Interviewer: The target is a FAS1-like dehydratase domain-containing protein from Bacillales.

Target sequence: MSDVKDLLGLELEPYCMAVEKGKIKEIAIAIGDDNPIYYSLEAAKDAGYDGIPVPLTFLQVIEYHGGYGFQEKMEVLKLNPVKILHGEQEYEYLGDIYAGDELHVTSKIVRADTKIGSSGGMDFVTEETRFTNQKGELVAIAKITLIHRH

Starting minibinder: RVFIFLYTLGGRKIIRLVQDEDDEDYDNSYEVFLRAFFEAEKLIKKLGDEKDDWKFHEYEVNV

Folding the sequences together gives this model.
């Protein structure tokens, strides 16, 4: 079994994702948010936005559907998917994201260590994902911490 | 259940989602966090705070 620390610095396959207003509408509907800014460019501009903005959950949704699937990611990380617990997610919102933007998504393992507790060993693996728009601006950072039980 | 924290730190707007490790129904799927975040965003609502620093908020969501 590989030492989990070997994952530190591992870069996952990058991808690009278009920010589509249809997806924004779908998410807004799913969360029950009827604010017209998600449905109308005119309403968004009247509210002071430069475009139709994304809801807070947008990044979580595109991570779920973009890049590696869960099983494929576990293969790349050499982790047993049945031993995984999803411990934590964190999102930092650094810039506005609008319909029509194109996001360049890059990911890297920034934490990989093992803790030995009364219940046995557990690996803590944190993937940091950076979202950069078509202008080269970093607009968001996401972190997902997985706990891999021994 | 999932705990969700919303705040501003150093000018950066942050949302953290933490699964309750003591929950007997602990689910190891990503969909648990997705459902929890959707429920929390319904509660946060479309407030004008998007432009201002977020005050600290904590939400507890059963999923």
């Amino acid at each position: 079994m590989s030492d989990v620390k070997d994952l530190l610095g591992l870069e996952l396959e990058p991808y690009c994702m278009a920010v589509e207003k249809g997806k924004i509408k779908e998410i807004a509907i799913a969360i029950g948010d009827d604010n017209p800014i998600y449905y109308s460019l005119e309403a968004a501009k009247d509210a002071g936005y430069d475009g139709i903005p994304v809801p807070l959950t947008f990044l979580q949704v595109i991570e779920y559907h973009g890049g590696y699937g869960f099983q494929e990611k576990m293969e790349v990380l050499k982790l047993n998917p049945v031993k995984i617990l999803h411990g934590e997610q964190e999102y930092e919102y650094l810039g506005d994201i609008y319909a029509g933007d194109e996001l360049h998504v890059t990911s890297k393992i920034v934490r990989a260590d093992t803790k030995i507790g009364s219940s046995g060993g557990m690996d803590f693996v944190t993937e940091e994902t950076r979202f950069t728009n078509q202008k080269g601006e970093l607009v968001a950072i996401a972190k997902i911490t997985l706990i891999h039980r021994h | 259940r999932v705990f969700i924290f919303l705040y501003t730190l150093g000018g950066r707007k942050i949302i953290r989602l933490v699964q309750d490790e003591d929950d007997e129904d602990y689910d190891n799927s990503y969909e648990v966090f997705l459902r929890a975040f959707f429920e929390a965003e319904k509660l946060i609502k479309k407030l004008g705070d998007e432009k201002d620093d977020w005050k600290f908020h904590e939400y507890e969501v059963n999923v």

All structures and effects on binding here are computed, not measured.

What does the binder edit Y30W do?

Designer: It is predicted to be neutral, so the starting design stays as the baseline. Tryptophan gives up tyrosine's hydrogen bond to the backbone of target Q60 but reaches target E63, H86 and I144, perhaps an even trade.

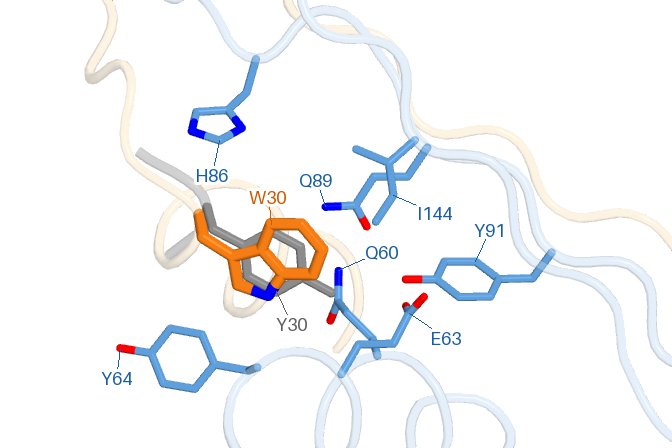
Y30W, with the old side chain gray, the new one orange, and target residues including Q60, Y64 and H86 blue. In every panel, a dashed line is a polar contact in that particular model; only those that persist from model to model count as bonds in the text.

Interviewer: And F33M?

Designer: That is expected to enhance affinity, and it becomes the baseline. Methionine leaves target H86 but still lies against target E88 and Q89. Its flexible chain may fit there more easily than a rigid ring.

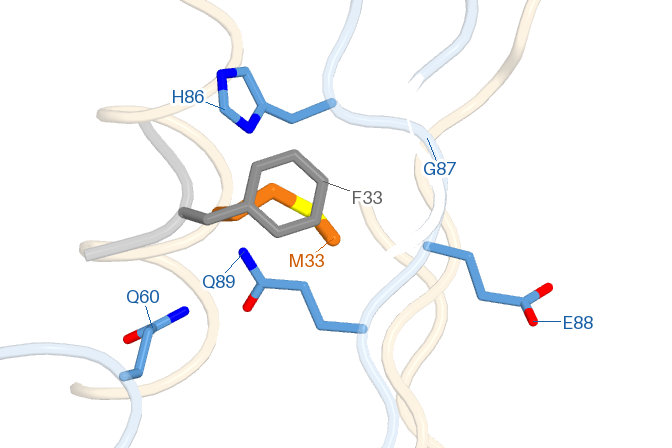
F33M beside target H86, E88 and Q89.

Interviewer: What about Y30F, F37I, K45A and D49P together?

Designer: The predicted effect is positive, and all four carry forward. F30 loses the hydrogen bond to target Q60, I37 keeps target T57 and Q60 while leaving L56 and Y91, and A45 gives up a salt bridge with target D33. The binder backbone at P49 and E50 now hydrogen-bonds to target Y49. Proline may steady that loop, but no edit can be credited alone.

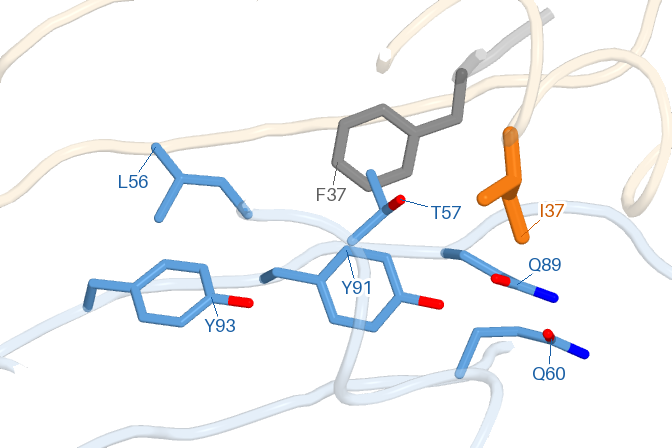
F37I near target L56, T57, Q60 and Y91.

Interviewer: How does the mutant with V18A, E24Q, Y26Q and P49F fare?

Designer: It is expected to be a far weaker binder, so the baseline stands. A18 no longer rests on target E88, Q26 loses most of tyrosine's contact with target I84, L85 and R149, and F49 loses the bond to target Y49. Q24 only grazes the surface. The losses probably add up.

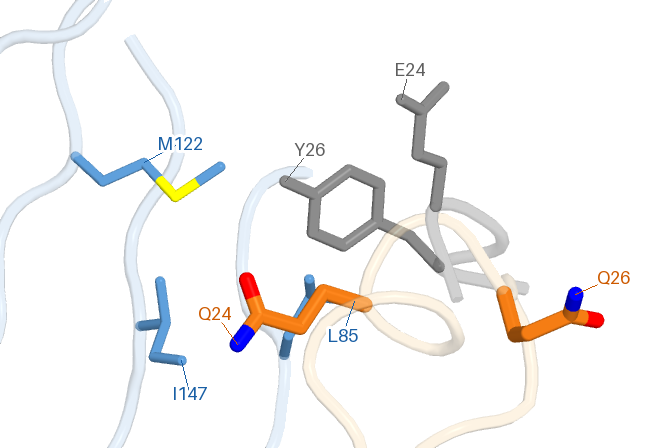
Y26Q and E24Q near target L85, M122 and I147, with the old binder overlaid on the new pose.

Interviewer: L17P with E41Q?

Designer: This pair is computed to be highly unfavorable and is dropped. No reliable bound structure emerges. In the baseline, binder L17 pairs backbone to backbone with target Q89. Proline lacks an amide hydrogen and could disrupt that strand pairing, though E41Q may also contribute.

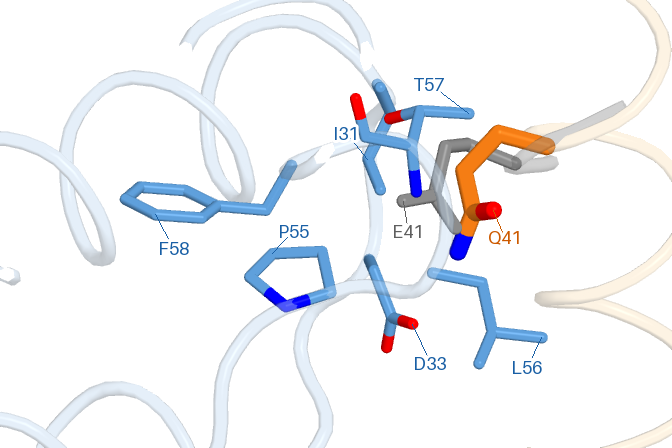
E41Q near target I31, P55, L56 and T57.

Interviewer: And L17D with E24Q?

Designer: They are predicted to be severely damaging, and neither is kept. The binder's placement is again too uncertain to read contacts. Position 24 has no stable contact to lose, so I suspect the charge placed at 17, beside the paired strands.

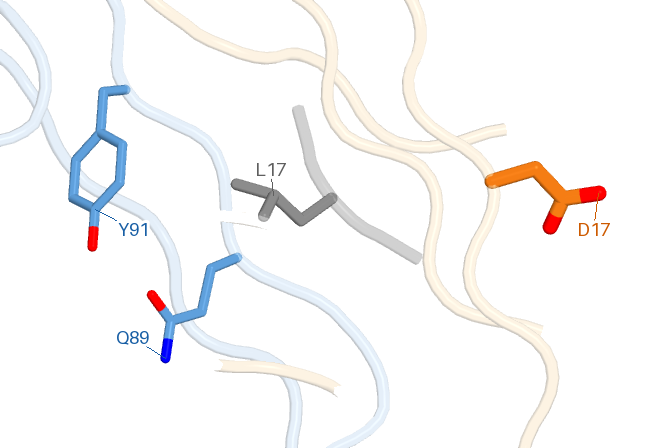
L17D near target Q89 and Y91, with the mutant overlaid on the earlier pose.

Interviewer: What about I44Y alone?

Designer: It is expected to reduce affinity sharply, so isoleucine stays. Both side chains touch target L56, but elsewhere binder I15 loses its packing against target Y91, and binder P49 its bond to target Y49. The larger ring may push neighboring parts out of position.

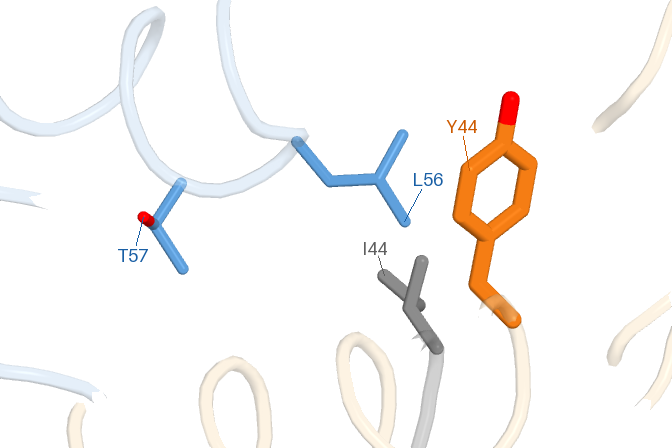
I44Y beside target L56 and T57.

Interviewer: What happens with E24I and E41G?

Designer: This mutant is computed to be favorable and becomes the baseline. I24 gains a hydrophobic contact with target L85, while G41 gives up glutamate's hydrogen bonds to target L56 and T57. Those bonds may not have repaid the cost of burying a charge, or I24 may outweigh their loss.

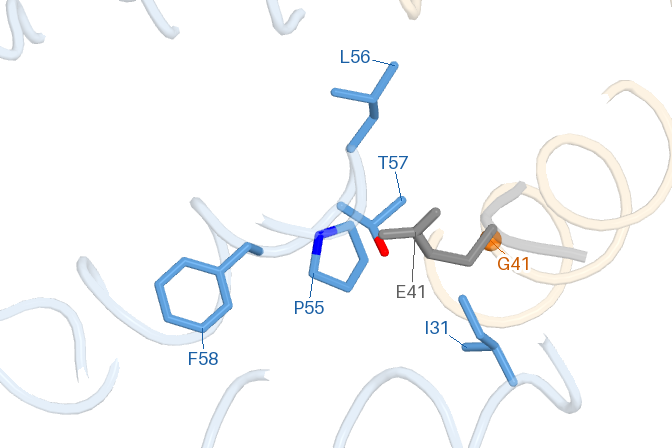
E41G near target I31, L56 and T57.

Interviewer: L17T and Q19L?

Designer: The predicted effect is strongly negative, and both are discarded. Strand pairing survives, and T17 adds a hydrogen bond to target Q89. However, L19 loses glutamine's bond to the backbone of target H86, resting against target L85 and G87 instead. That loss, or polarity at 17, could be responsible.

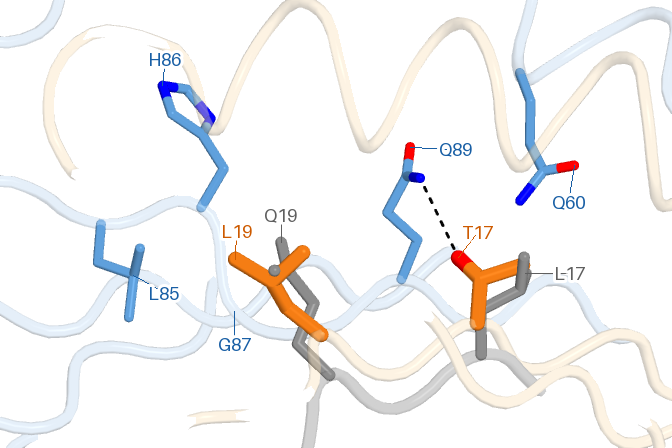
L17T and Q19L along target L85, H86, G87 and Q89.

Interviewer: How about L17I and E21L?

Designer: This is expected to be a stronger binder, and it is the new baseline. I17 keeps the backbone bond to target Q89. L21 settles against target F124 and I147, where glutamate had no lasting contact. Covering that hydrophobic patch plausibly helps, though the edits aren't separated.

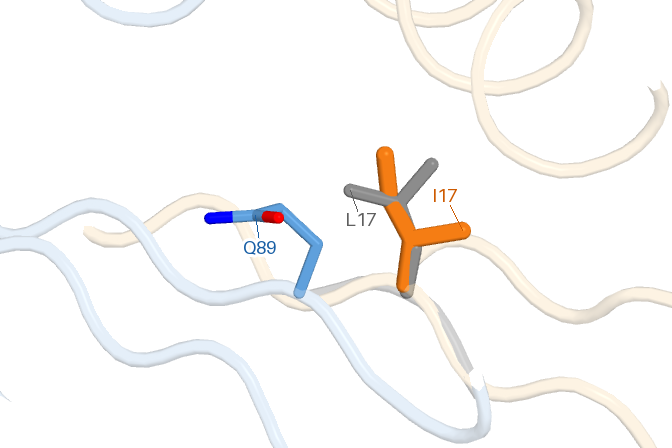
L17I beside target Q89.

Interviewer: K13P with I17L?

Designer: They are expected to reduce affinity and are left out. Both positions keep their backbone bonds, and P13 adds packing against target L56 and Y93, so local contacts don't explain it. Farther away, binder E50 loses target N35 and Y49.

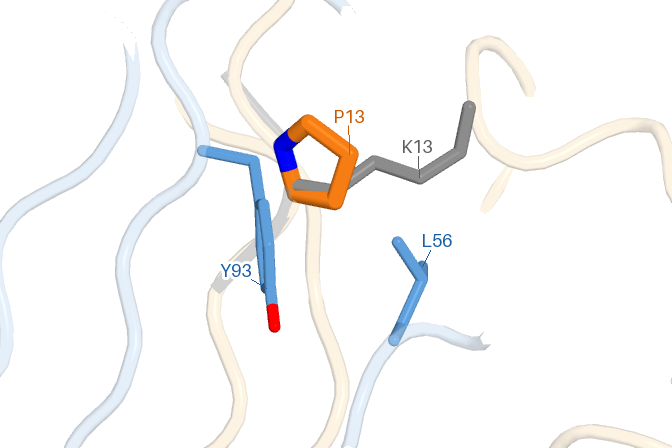
K13P beside target L56 and Y93.

Interviewer: What of L21E, D25G, A40M and P49Y?

Designer: That mutant is computed to be very unfavorable, so the baseline holds. M40 and Y49 in the binder meet target T57 and L56 respectively, and G25 makes no stable contact. E21 loses leucine's packing against target F124 and I147. Charge probably suits that patch poorly, but the other edits could also matter.

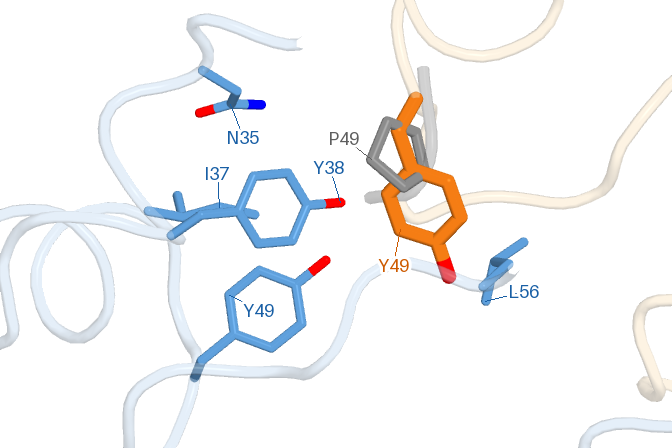
P49Y near target N35, Y38, Y49 and L56.

Interviewer: And M33L?

Designer: It is predicted to be tolerated without gain, so methionine stays. Leucine keeps target H86 and Q89 and loses E88. Either nonaromatic hydrophobic side chain seems adequate.

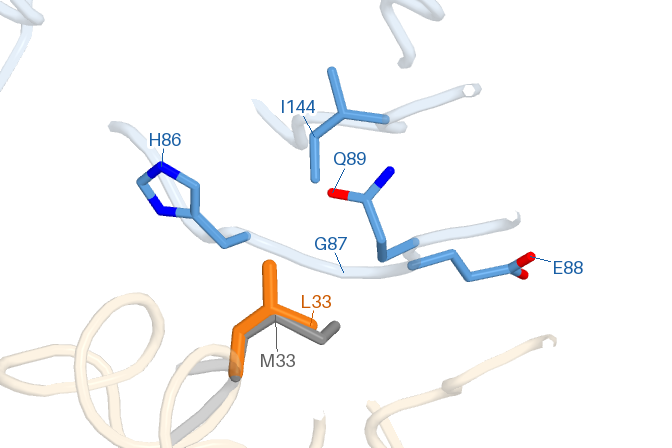
M33L near target H86, E88 and Q89.

Interviewer: What does F30Y do?

Designer: Predicted affinity hardly changes, and F30 remains. Phenylalanine touches target F70, I84, L85, H86 and L146, whereas tyrosine keeps only H86. The extra contacts apparently add little.

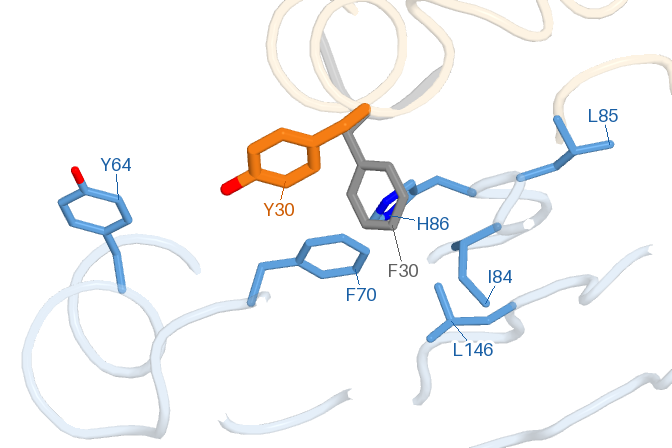
F30Y among target F70, I84, H86 and L146.

Interviewer: And F30M?

Designer: The computed effect is neutral, leaving the baseline as it is. Methionine retains just target F70, again suggesting a permissive position.

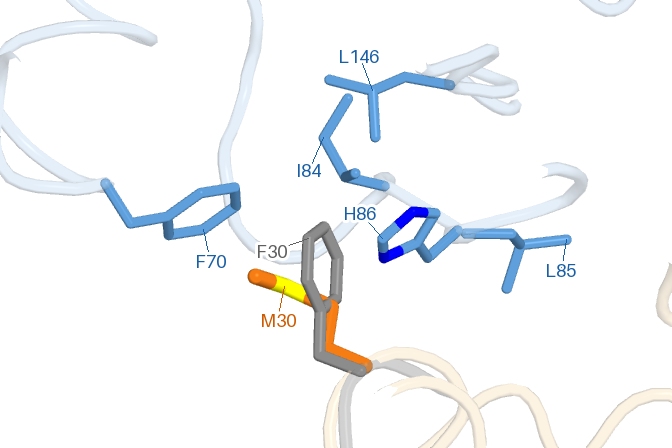
F30M near target F70, I84 and H86.

Interviewer: How about S29D?

Designer: It is expected to preserve affinity, and serine stays. Aspartate keeps serine's contacts and adds a hydrogen bond to target H86, but binder F30 loses some packing. The added bond brings no evident net benefit.

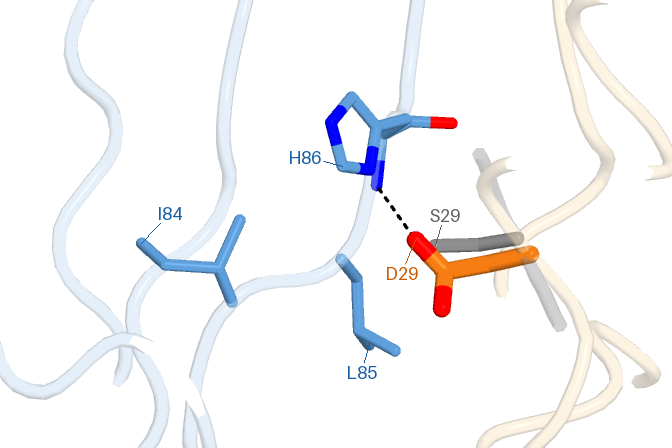
S29D beside target I84, L85 and H86.

Interviewer: I15W with E50L?

Designer: The predicted effect is negative, so neither carries forward. W15 keeps target Y91, leaves Y93 and spreads over target L56, T57, Q60 and Q89. L50 loses the hydrogen bond to target N35 and only brushes target Y49. The lost polar contact or tryptophan's bulk may be the cause.

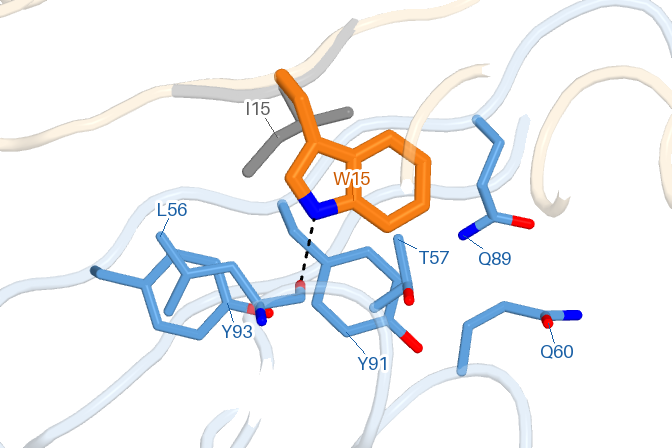
I15W among target L56, Q60, Y91 and Y93.

Interviewer: What about I14T, L21F, I44Y and E50K?

Designer: They are predicted to be very damaging and are dropped. T14 loses target E92, F21 trades target F124 for M122, and K50 bonds to target G48 instead of N35. Y44 still touches target L56. Since I44Y alone is computed to be strongly unfavorable, it may explain much of this.

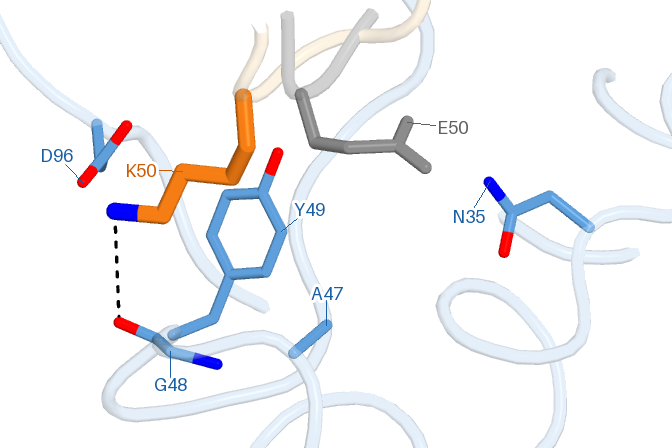
E50K near target N35, G48 and Y49.

Interviewer: Which design comes out best overall?

Designer: The one carrying L17I, E21L, E24I, Y30F, F33M, F37I, E41G, K45A and D49P. It is expected to be a far stronger binder than the start, and its interface is modelled with confidence.

Final sequence: RVFIFLYTLGGRKIIRIVQDLDDIDYDNSFEVMLRAIFEAGKLIAKLGPEKDDWKFHEYEVNV

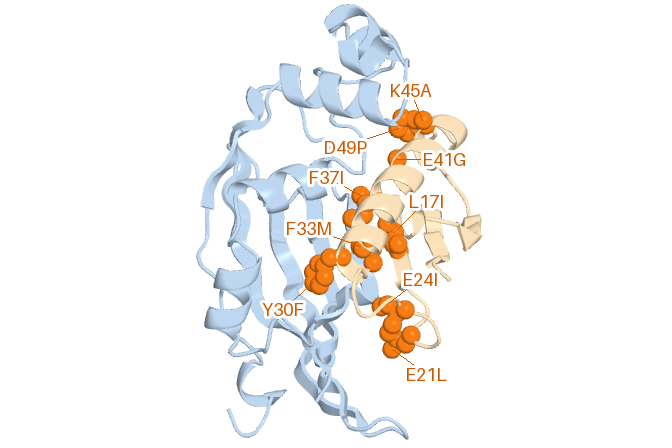
The final complex, with the target pale blue, the binder pale orange and side chains that differ from the start as orange spheres.

Interviewer: So what does this target want from a binder?

Designer: The predictions favor a binder strand whose residues 13, 15, 17 and 19 pair with the backbone of target Y93, Y91, Q89 and G87. Binder R12 and R16 add salt bridges to target E92 and E88, though neither is varied. Isoleucine or leucine suits position 17, and glutamine at 19 reaches target H86. In the following loop, hydrophobic residues at 21 and 24, along with Y26, cover target F124, I147 and L85.

On the binder helix, the predictions favor methionine or leucine at 33 and isoleucine at 44, against target L56. Position 30 accepts aromatics or methionine, and the charges at 41 and 45 appear dispensable. Beyond the helix, the favored loop has P49 and E50, the latter meeting target N35 and Y49.

The clearest thing to avoid is tyrosine at 44. Proline or polar residues at 17, proline at 13, aromatics at 49 and replacing E50 also look unfavorable, though that evidence comes only from combined edits.